# Covering a mixed patch of superoxide reductase with a small helical binder

The surface covered here is a patch on superoxide reductase from Rhodobacterales, an enzyme that turns superoxide into hydrogen peroxide. The patch is mixed: exposed aromatic and nonpolar side chains sit in loops, with charged side chains on neighbouring strands. The binder is a 63-residue minibinder. All structures and outcomes here are computed, not measured, so real binding could turn out differently.

Target sequence: MKTRWLPLIAALAAGPALAGDPVVKGVTVEKVGMLWNVHVTLEHPDTGWDHFADGWEVLDKHGKKLAYRELMHPHVKEQPFTRSISGVVIPDGTREIFIKPHCSVHGWSKTLMRVELSP
Starting binder sequence: DEYIIRLFRRYGSPDGDDLEYYQALLDELAASTSDDERRSLRQQIRDFVRRYMRYVRRKQQQQ

In silico complex, binder last:
Amino acid sequence: MKTRWLPLIAALAAGPALAGDPVVKGVTVEKVGMLWNVHVTLEHPDTGWDHFADGWEVLDKHGKKLAYRELMHPHVKEQPFTRSISGVVIPDGTREIFIKPHCSVHGWSKTLMRVELSP
Amino acid sequence: DEYIIRLFRRYGSPDGDDLEYYQALLDELAASTSDDERRSLRQQIRDFVRRYMRYVRRKQQQQ
């Protein structure tokens, strides 16, 4: 059962100030039993091992880390790209999570992508 | 090289395309005739292997 899309309807204007942070282009989630699968599409101007999107976190509304997805290599040509975590434990009753990307040079993104989990 | 391939068979590919990514680098290196390009490709292979080995160590800890 697919519960929620994160809309891109309020896409903020991308400018040079966003050059370092990966941009979350989309998130989909699926609940399987008591666990969740999370699929995140990122866009980032990867140049190689010196500068690339190297991971993302799933957080609750209090900033508690629920999961981490390490990205294994740069994606210089494959942009945007989608990677996933399966089997994420999210406490019952949780209505939202947040995706926080990481860049090998600039660190954790300043902007989080909110994902609503309830209908 | 053979050691890394055996690790892929045992521990898998966390991104799904990691073996293809690794083999593409090896193929590019084998086809390259530029010293600078070959040096860059070898460094990329080393960077990937270092990161993949971190993943392998994590999987071993979960046993």
């Amino acid at each position: 059962m697919k519960t929620r899309w994160l809309p891109l309807i309020a896409a903020l204007a991308a400018g040079p100030a966003l050059a370092g942070d990966p941009v979350v282009k989309g998130v989909t989630v699926e609940k399987v039993g008591m666990l969740w699968n999370v699929h995140v599409t990122l866009e980032h101007p990867d140049t190689g091992w010196d500068h690339f999107a190297d991971g993302w976190e799933v957080l609750d509304k209090h900033g508690k880390k629920l999961a981490y997805r390490e990205l294994m290599h740069p994606h210089v040509k494959e942009q945007p790209f989608t990677r996933s975590i399966s089997g994420v434990v999210i406490p019952d009753g949780t209505r939202e999570i947040f995706i926080k990307p990481h860049c090998s040079v600039h660190g954790w993104s300043k902007t989080l992508m909110r994902v609503e989990l309830s209908p | 090289d053979e050691y890394i391939i055996r690790l892929f068979r045992r521990y898998g590919s966390p991104d799904g395309d990691d073996l293809e990514y690794y083999q593409a680098l090896l193929d590019e290196l084998a086809a390259s005739t530029s010293d600078d390009e070959r040096r860059s490709l070898r460094q990329q292979i080393r960077d990937f292997v270092r990161r993949y080995m971190r993943y392998v160590r994590r999987k071993q800890q979960q046993q």

On the target, W49, F52, L71, M72, H73 and P74 lie in loops, while D54, R69, E70 and R83 lie in strands. The binder approaches with a loop (P14, D15), helix 2 (D17, D18, Y21) and helix 3 (Q44 to R58). In the starting model, binder acids D15 and D17 face target arginines, binder arginines R51, R54 and R58 face target E70, and several binder side chains gather around target W49. Each variant below is compared with the parent sequence, meaning the best design up to that point.

1. What happens at the start of the helix 3 contact with Q44I? In the parent sequence, binder Q44 lies against target W49. Result: the variant is a poorer predicted binder, and Q44 stays. I44 still touches W49, and binder F48 newly reaches target H73, but the salt bridge from binder R58 to target E70 disappears. The local contact hardly changes, so the contacts give no clear reason for the drop.

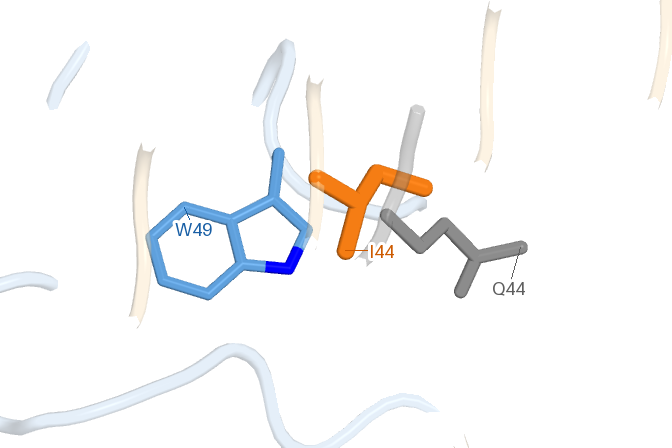
Close-up of Q44I, with the old side chain in gray, the new one in orange and target W49 in blue. The close-ups each come from a single predicted structure, whose polar contacts are dashed; the text goes by what most predictions agree on, which may be fewer bonds.

2. Can a purely aliphatic side chain serve in helix 2, as in Y21L? Binder Y21 lies against target W49 and H73 and also hydrogen-bonds to W49. Result: this is a much poorer predicted binder, and Y21 stays. The model no longer places the binder with confidence, so no new contacts can be read. Leucine has neither the aromatic ring nor the hydroxyl, and the loss of one or both probably matters.

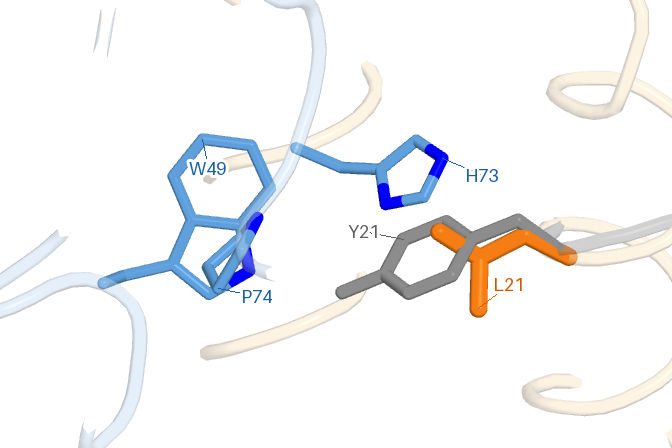
Close-up of Y21L, laid onto the earlier design's pose, near target W49, H73 and P74.

3. What if the same position keeps an aromatic ring but a larger one, Y21W? The tyrosine being replaced has the contacts just described, with target W49 and H73. Result: again the variant is a much poorer predicted binder, and the parent sequence is unchanged. The placement is again uncertain. Tryptophan is bulkier than tyrosine, so a likely reason is that the space here does not suit it; being aromatic is evidently not enough.

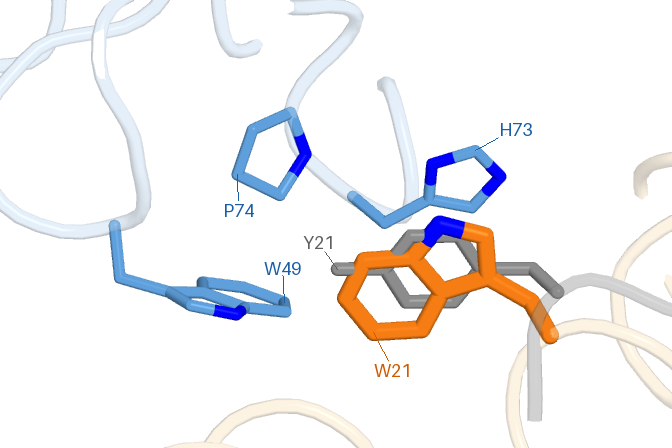
Close-up of Y21W near target W49, H73 and P74.

4. How does helix 3 respond to D47L? Binder D47 sits against target W49, placing a negative charge beside an aromatic ring. Result: the variant is a better predicted binder, so L47 enters the parent sequence. L47 keeps the W49 contact, and its neighbour F48 now also touches target M72 and H73. A nonpolar side chain probably suits the face of W49 better than a charged one does.

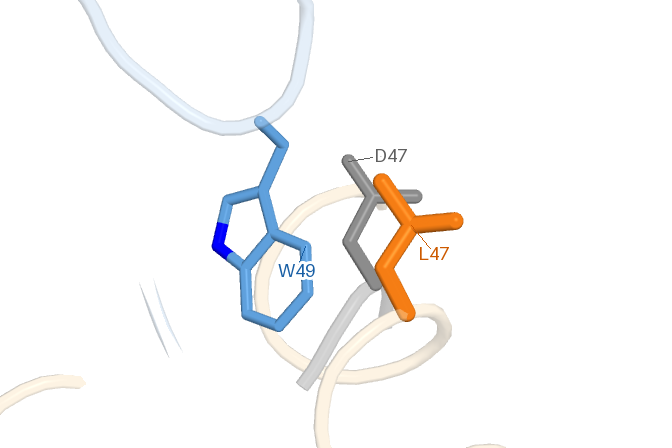
Close-up of D47L beside target W49.

5. Does position 48 need its aromatic ring, or will F48N do? In the new parent sequence, binder F48 touches target W49, M72 and H73. Result: the variant is about as good a predicted binder as its parent, and F48 is kept. N48 touches only W49, and binder Y52 loses its contact with target M72. Fewer contacts would suggest a penalty, yet none is predicted, and the contacts do not explain why.

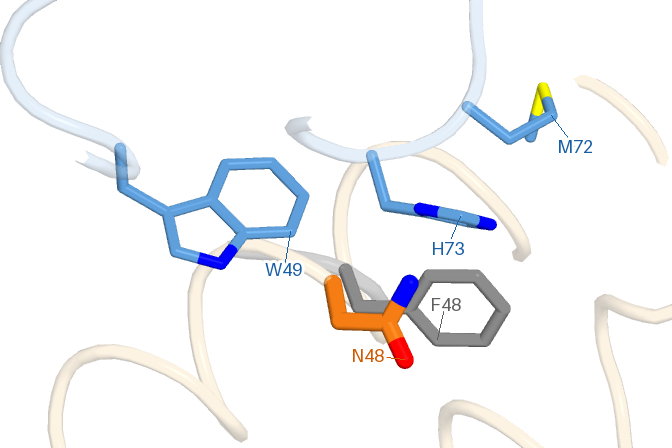
Close-up of F48N near target W49, M72 and H73.

6. What does reversing a charge do in the middle of helix 3, with R51E? Binder R51 has the richest set of contacts in the interface: it lies against target W49, F52, E70 and M72, forms a salt bridge with E70, and its side chain hydrogen-bonds to the backbone of D54 and L71. Result: the variant is a much poorer predicted binder, and R51 stays. E51 keeps only the W49 contact and now sits near E70 with the same charge. Repulsion in place of attraction is the likely reason, along with the lost hydrogen bonds.

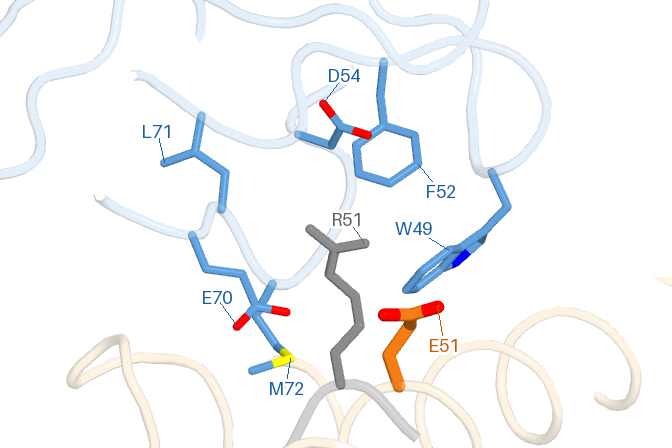
Close-up of R51E near target W49, F52, D54, E70, L71 and M72.

7. Is any nonpolar side chain equivalent at position 47, as L47V would test? The parent's L47 rests against target W49. Result: the variant is a poorer predicted binder, and L47 stays. V47 still meets W49, and binder D15 picks up a contact with target M72, but F48 loses its own contact with M72. Valine is smaller than leucine, so it probably covers less of the tryptophan.

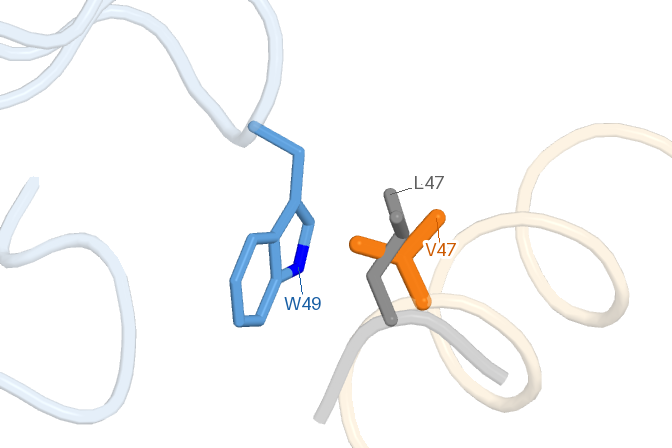
Close-up of L47V beside target W49.

8. Can helix 2 do without an acid at position 17, as in D17V? Binder D17 forms a salt bridge with target R83 and a hydrogen bond with target H73. Result: the variant is a much poorer predicted binder, and D17 stays. The model is unsure where the binder sits. Valine can form neither interaction, and leaving R83 without its charged partner is a plausible cause.

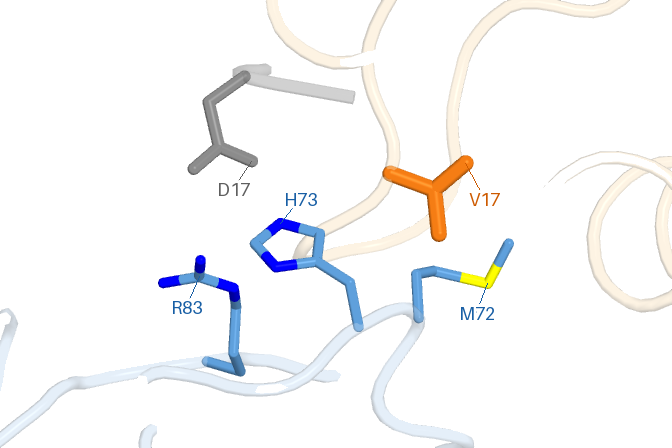
Close-up of D17V, laid onto the earlier design's pose, near target M72, H73 and R83.

9. How much does the hydroxyl of Y21 contribute, if Y21F removes it and little else? The tyrosine touches target W49 and H73 and hydrogen-bonds to W49. Result: the variant is a poorer predicted binder, though the drop is smaller than with leucine or tryptophan, and Y21 stays. F21 keeps both ring contacts and loses the hydrogen bond. That lost bond is the likely cost, while the retained ring may explain why the placement survives.

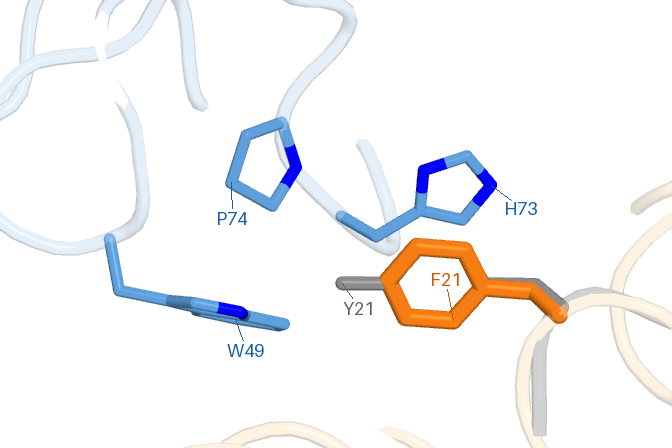
Close-up of Y21F near target W49, H73 and P74.

10. Does a change away from the contact surface register, as with Q23M? Binder Q23 is in helix 2 and has no lasting contact with the target. Result: the variant is on a par with its parent as a predicted binder, and Q23 is kept. M23 makes no lasting contact either, which fits the flat outcome.

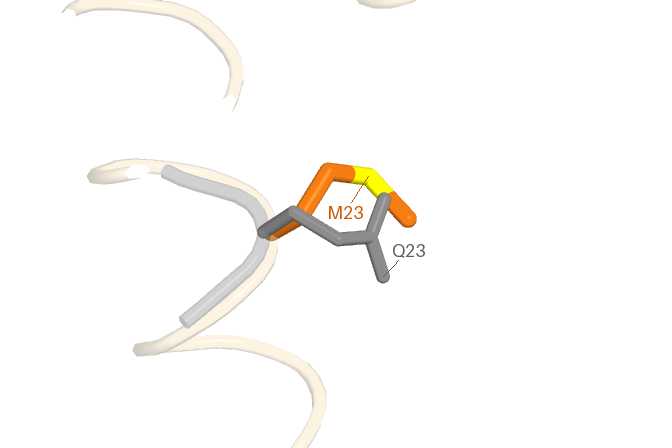
Close-up of Q23M, with no target residue close enough to be drawn.

11. What does the loop gain or lose with P14S? Binder P14 lies against target M72, and its backbone hydrogen-bonds to target R69. Result: the variant is a poorer predicted binder, and P14 stays. S14 still hydrogen-bonds to R69 and still touches M72, so the contacts account for little. Serine is smaller and more polar than proline, which may suit M72 less well.

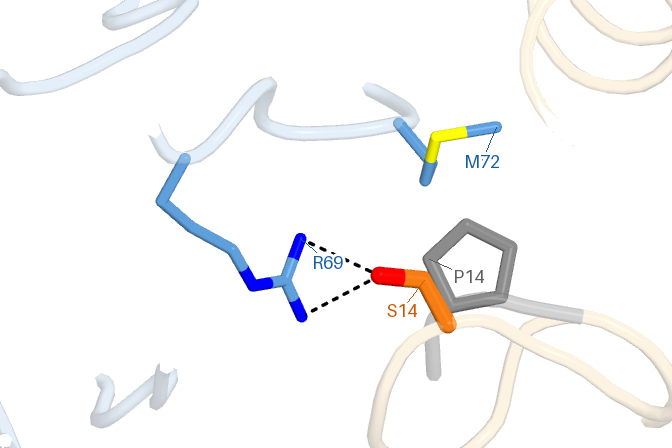
Close-up of P14S near target R69 and M72.

12. Does the negative charge at position 18 matter, given that D18N removes it at nearly constant size? Binder D18, in helix 2, sits against target M72. Result: the variant is a better predicted binder, so N18 joins L47 in the parent sequence. N18 touches M72 just as D18 did. The likely gain is that a charge no longer sits beside a nonpolar side chain.

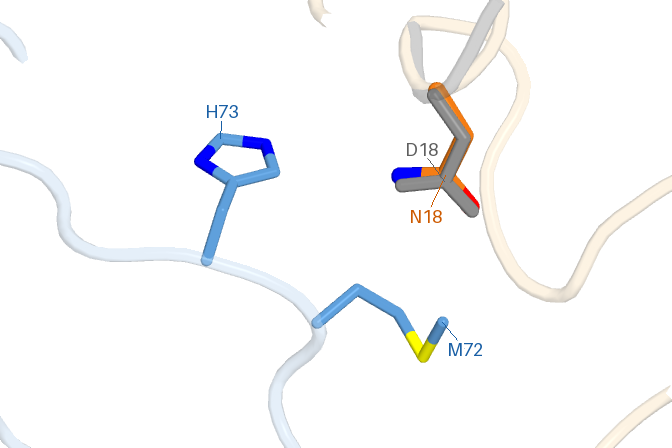
Close-up of D18N near target M72 and H73.

13. Can a loop residue far from the target affect the prediction, as S34D asks? Binder S34 makes no lasting contact with the target. Result: the variant is a much poorer predicted binder, and S34 stays. Confidence in the binder's placement is lost. The mutation adds a negative charge, but no contact shows why that should matter here.

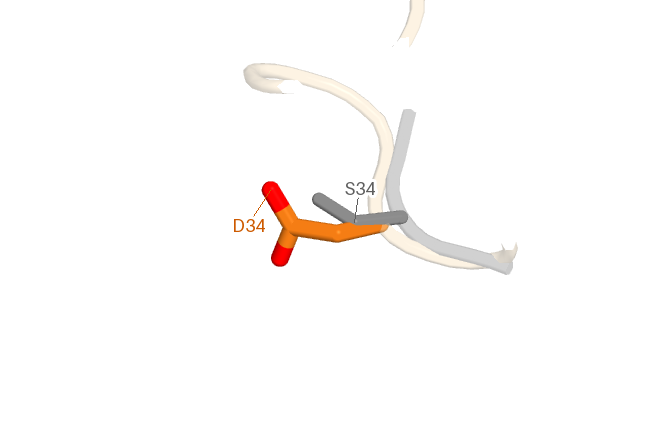
Close-up of S34D, laid onto the earlier design's pose, with no target residue close enough to be drawn.

14. Could the loop reach further with a large aromatic, S13Y? Binder S13 has no lasting contact with the target, but it sits next to P14 and D15, which do. Result: the variant is a poorer predicted binder, and S13 stays. Y13 now touches target R69, and binder R58 regains its salt bridge with E70. In exchange, P14 loses its contacts with R69 and M72, and D15 loses its salt bridge with R83. The bulky ring probably displaces its useful neighbours.

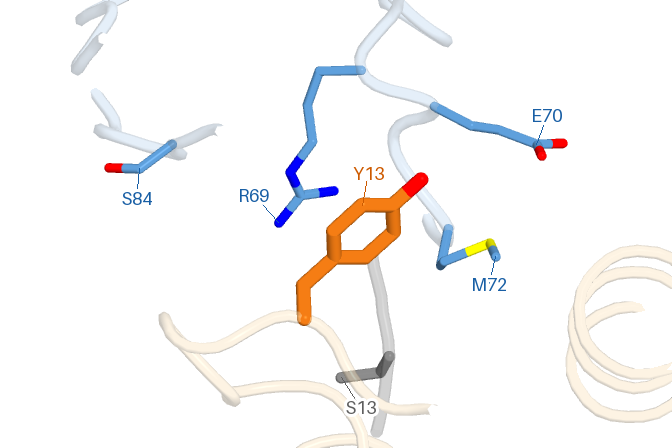
Close-up of S13Y, with the old binder laid onto the new pose, near target R69, E70, M72 and S84.

15. If a neutral amide is accepted at position 18, is a longer one too, N18Q? The parent's N18 lies against target M72. Result: the variant is a much poorer predicted binder, and N18 stays. Q18 still touches M72 and R58 again pairs with E70, but F48 and Y52 both lose their contacts with M72. Since charge is unchanged, the extra length is the likely problem.

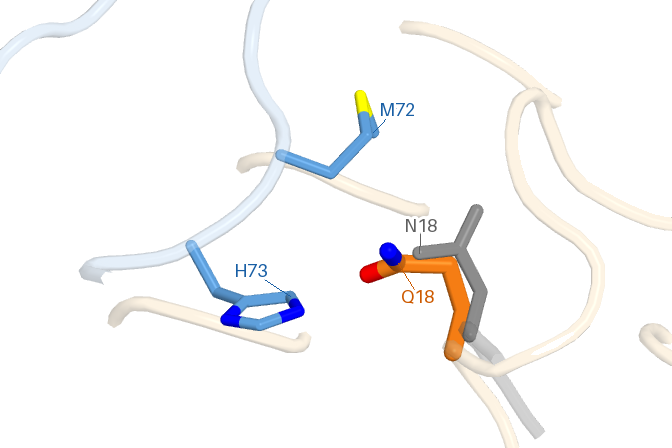
Close-up of N18Q near target M72 and H73.

16. What does a larger aromatic do at position 48, in F48W? Binder F48 touches target W49, M72 and H73. Result: the variant is a much poorer predicted binder, and F48 stays. The binder shifts on the target, W48 has no lasting contact, and Y52 leaves M72. Tryptophan is probably too large for this spot.

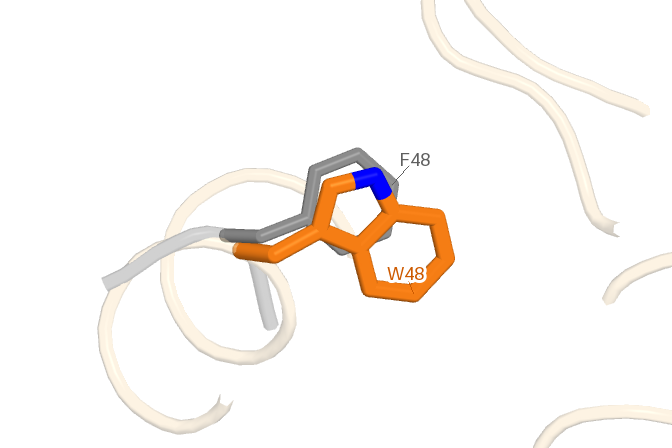
Close-up of F48W, with the old binder laid onto the new pose and no target residue close enough to be drawn.

The best design is therefore the starting sequence with D47L + D18N, a far better predicted binder than the start.

Final binder sequence: DEYIIRLFRRYGSPDGDNLEYYQALLDELAASTSDDERRSLRQQIRLFVRRYMRYVRRKQQQQ

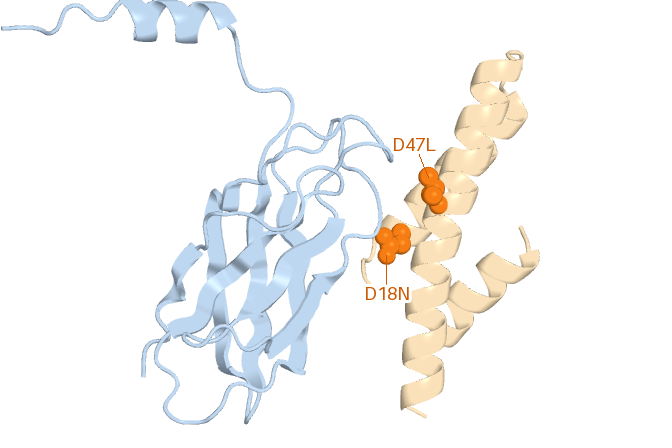
The whole final complex, with the target in pale blue, the binder in pale orange and the side chains that differ from the start as orange spheres.

What does this target want from a binder? The predictions favor matching each part of the patch with its own chemistry. Around target W49 and H73, they favor tyrosine at position 21, with both its ring and its hydroxyl; leucine, tryptophan and phenylalanine all do worse. Also against W49, leucine at 47 is preferred to aspartate or valine, and glutamine at 44 to isoleucine, so not every position there wants a nonpolar side chain.

Opposite charges matter at the edges. An arginine at 51 suits E70, and a glutamate there is strongly disfavored. An acid at 17 suits R83, and valine does not replace it. D15, R54 and R58 form similar pairs, but none of them was mutated, and R58's salt bridge comes and goes without tracking the outcome.

Near M72, the predictions favor a short, neutral asparagine at 18 over aspartate or the longer glutamine, and proline at 14 over serine. Position 48 accepts phenylalanine or asparagine about equally, but not tryptophan. Finally, sites without contacts are not automatically free: position 23 tolerates a change, whereas an aspartate at 34 or a tyrosine at 13 is best avoided.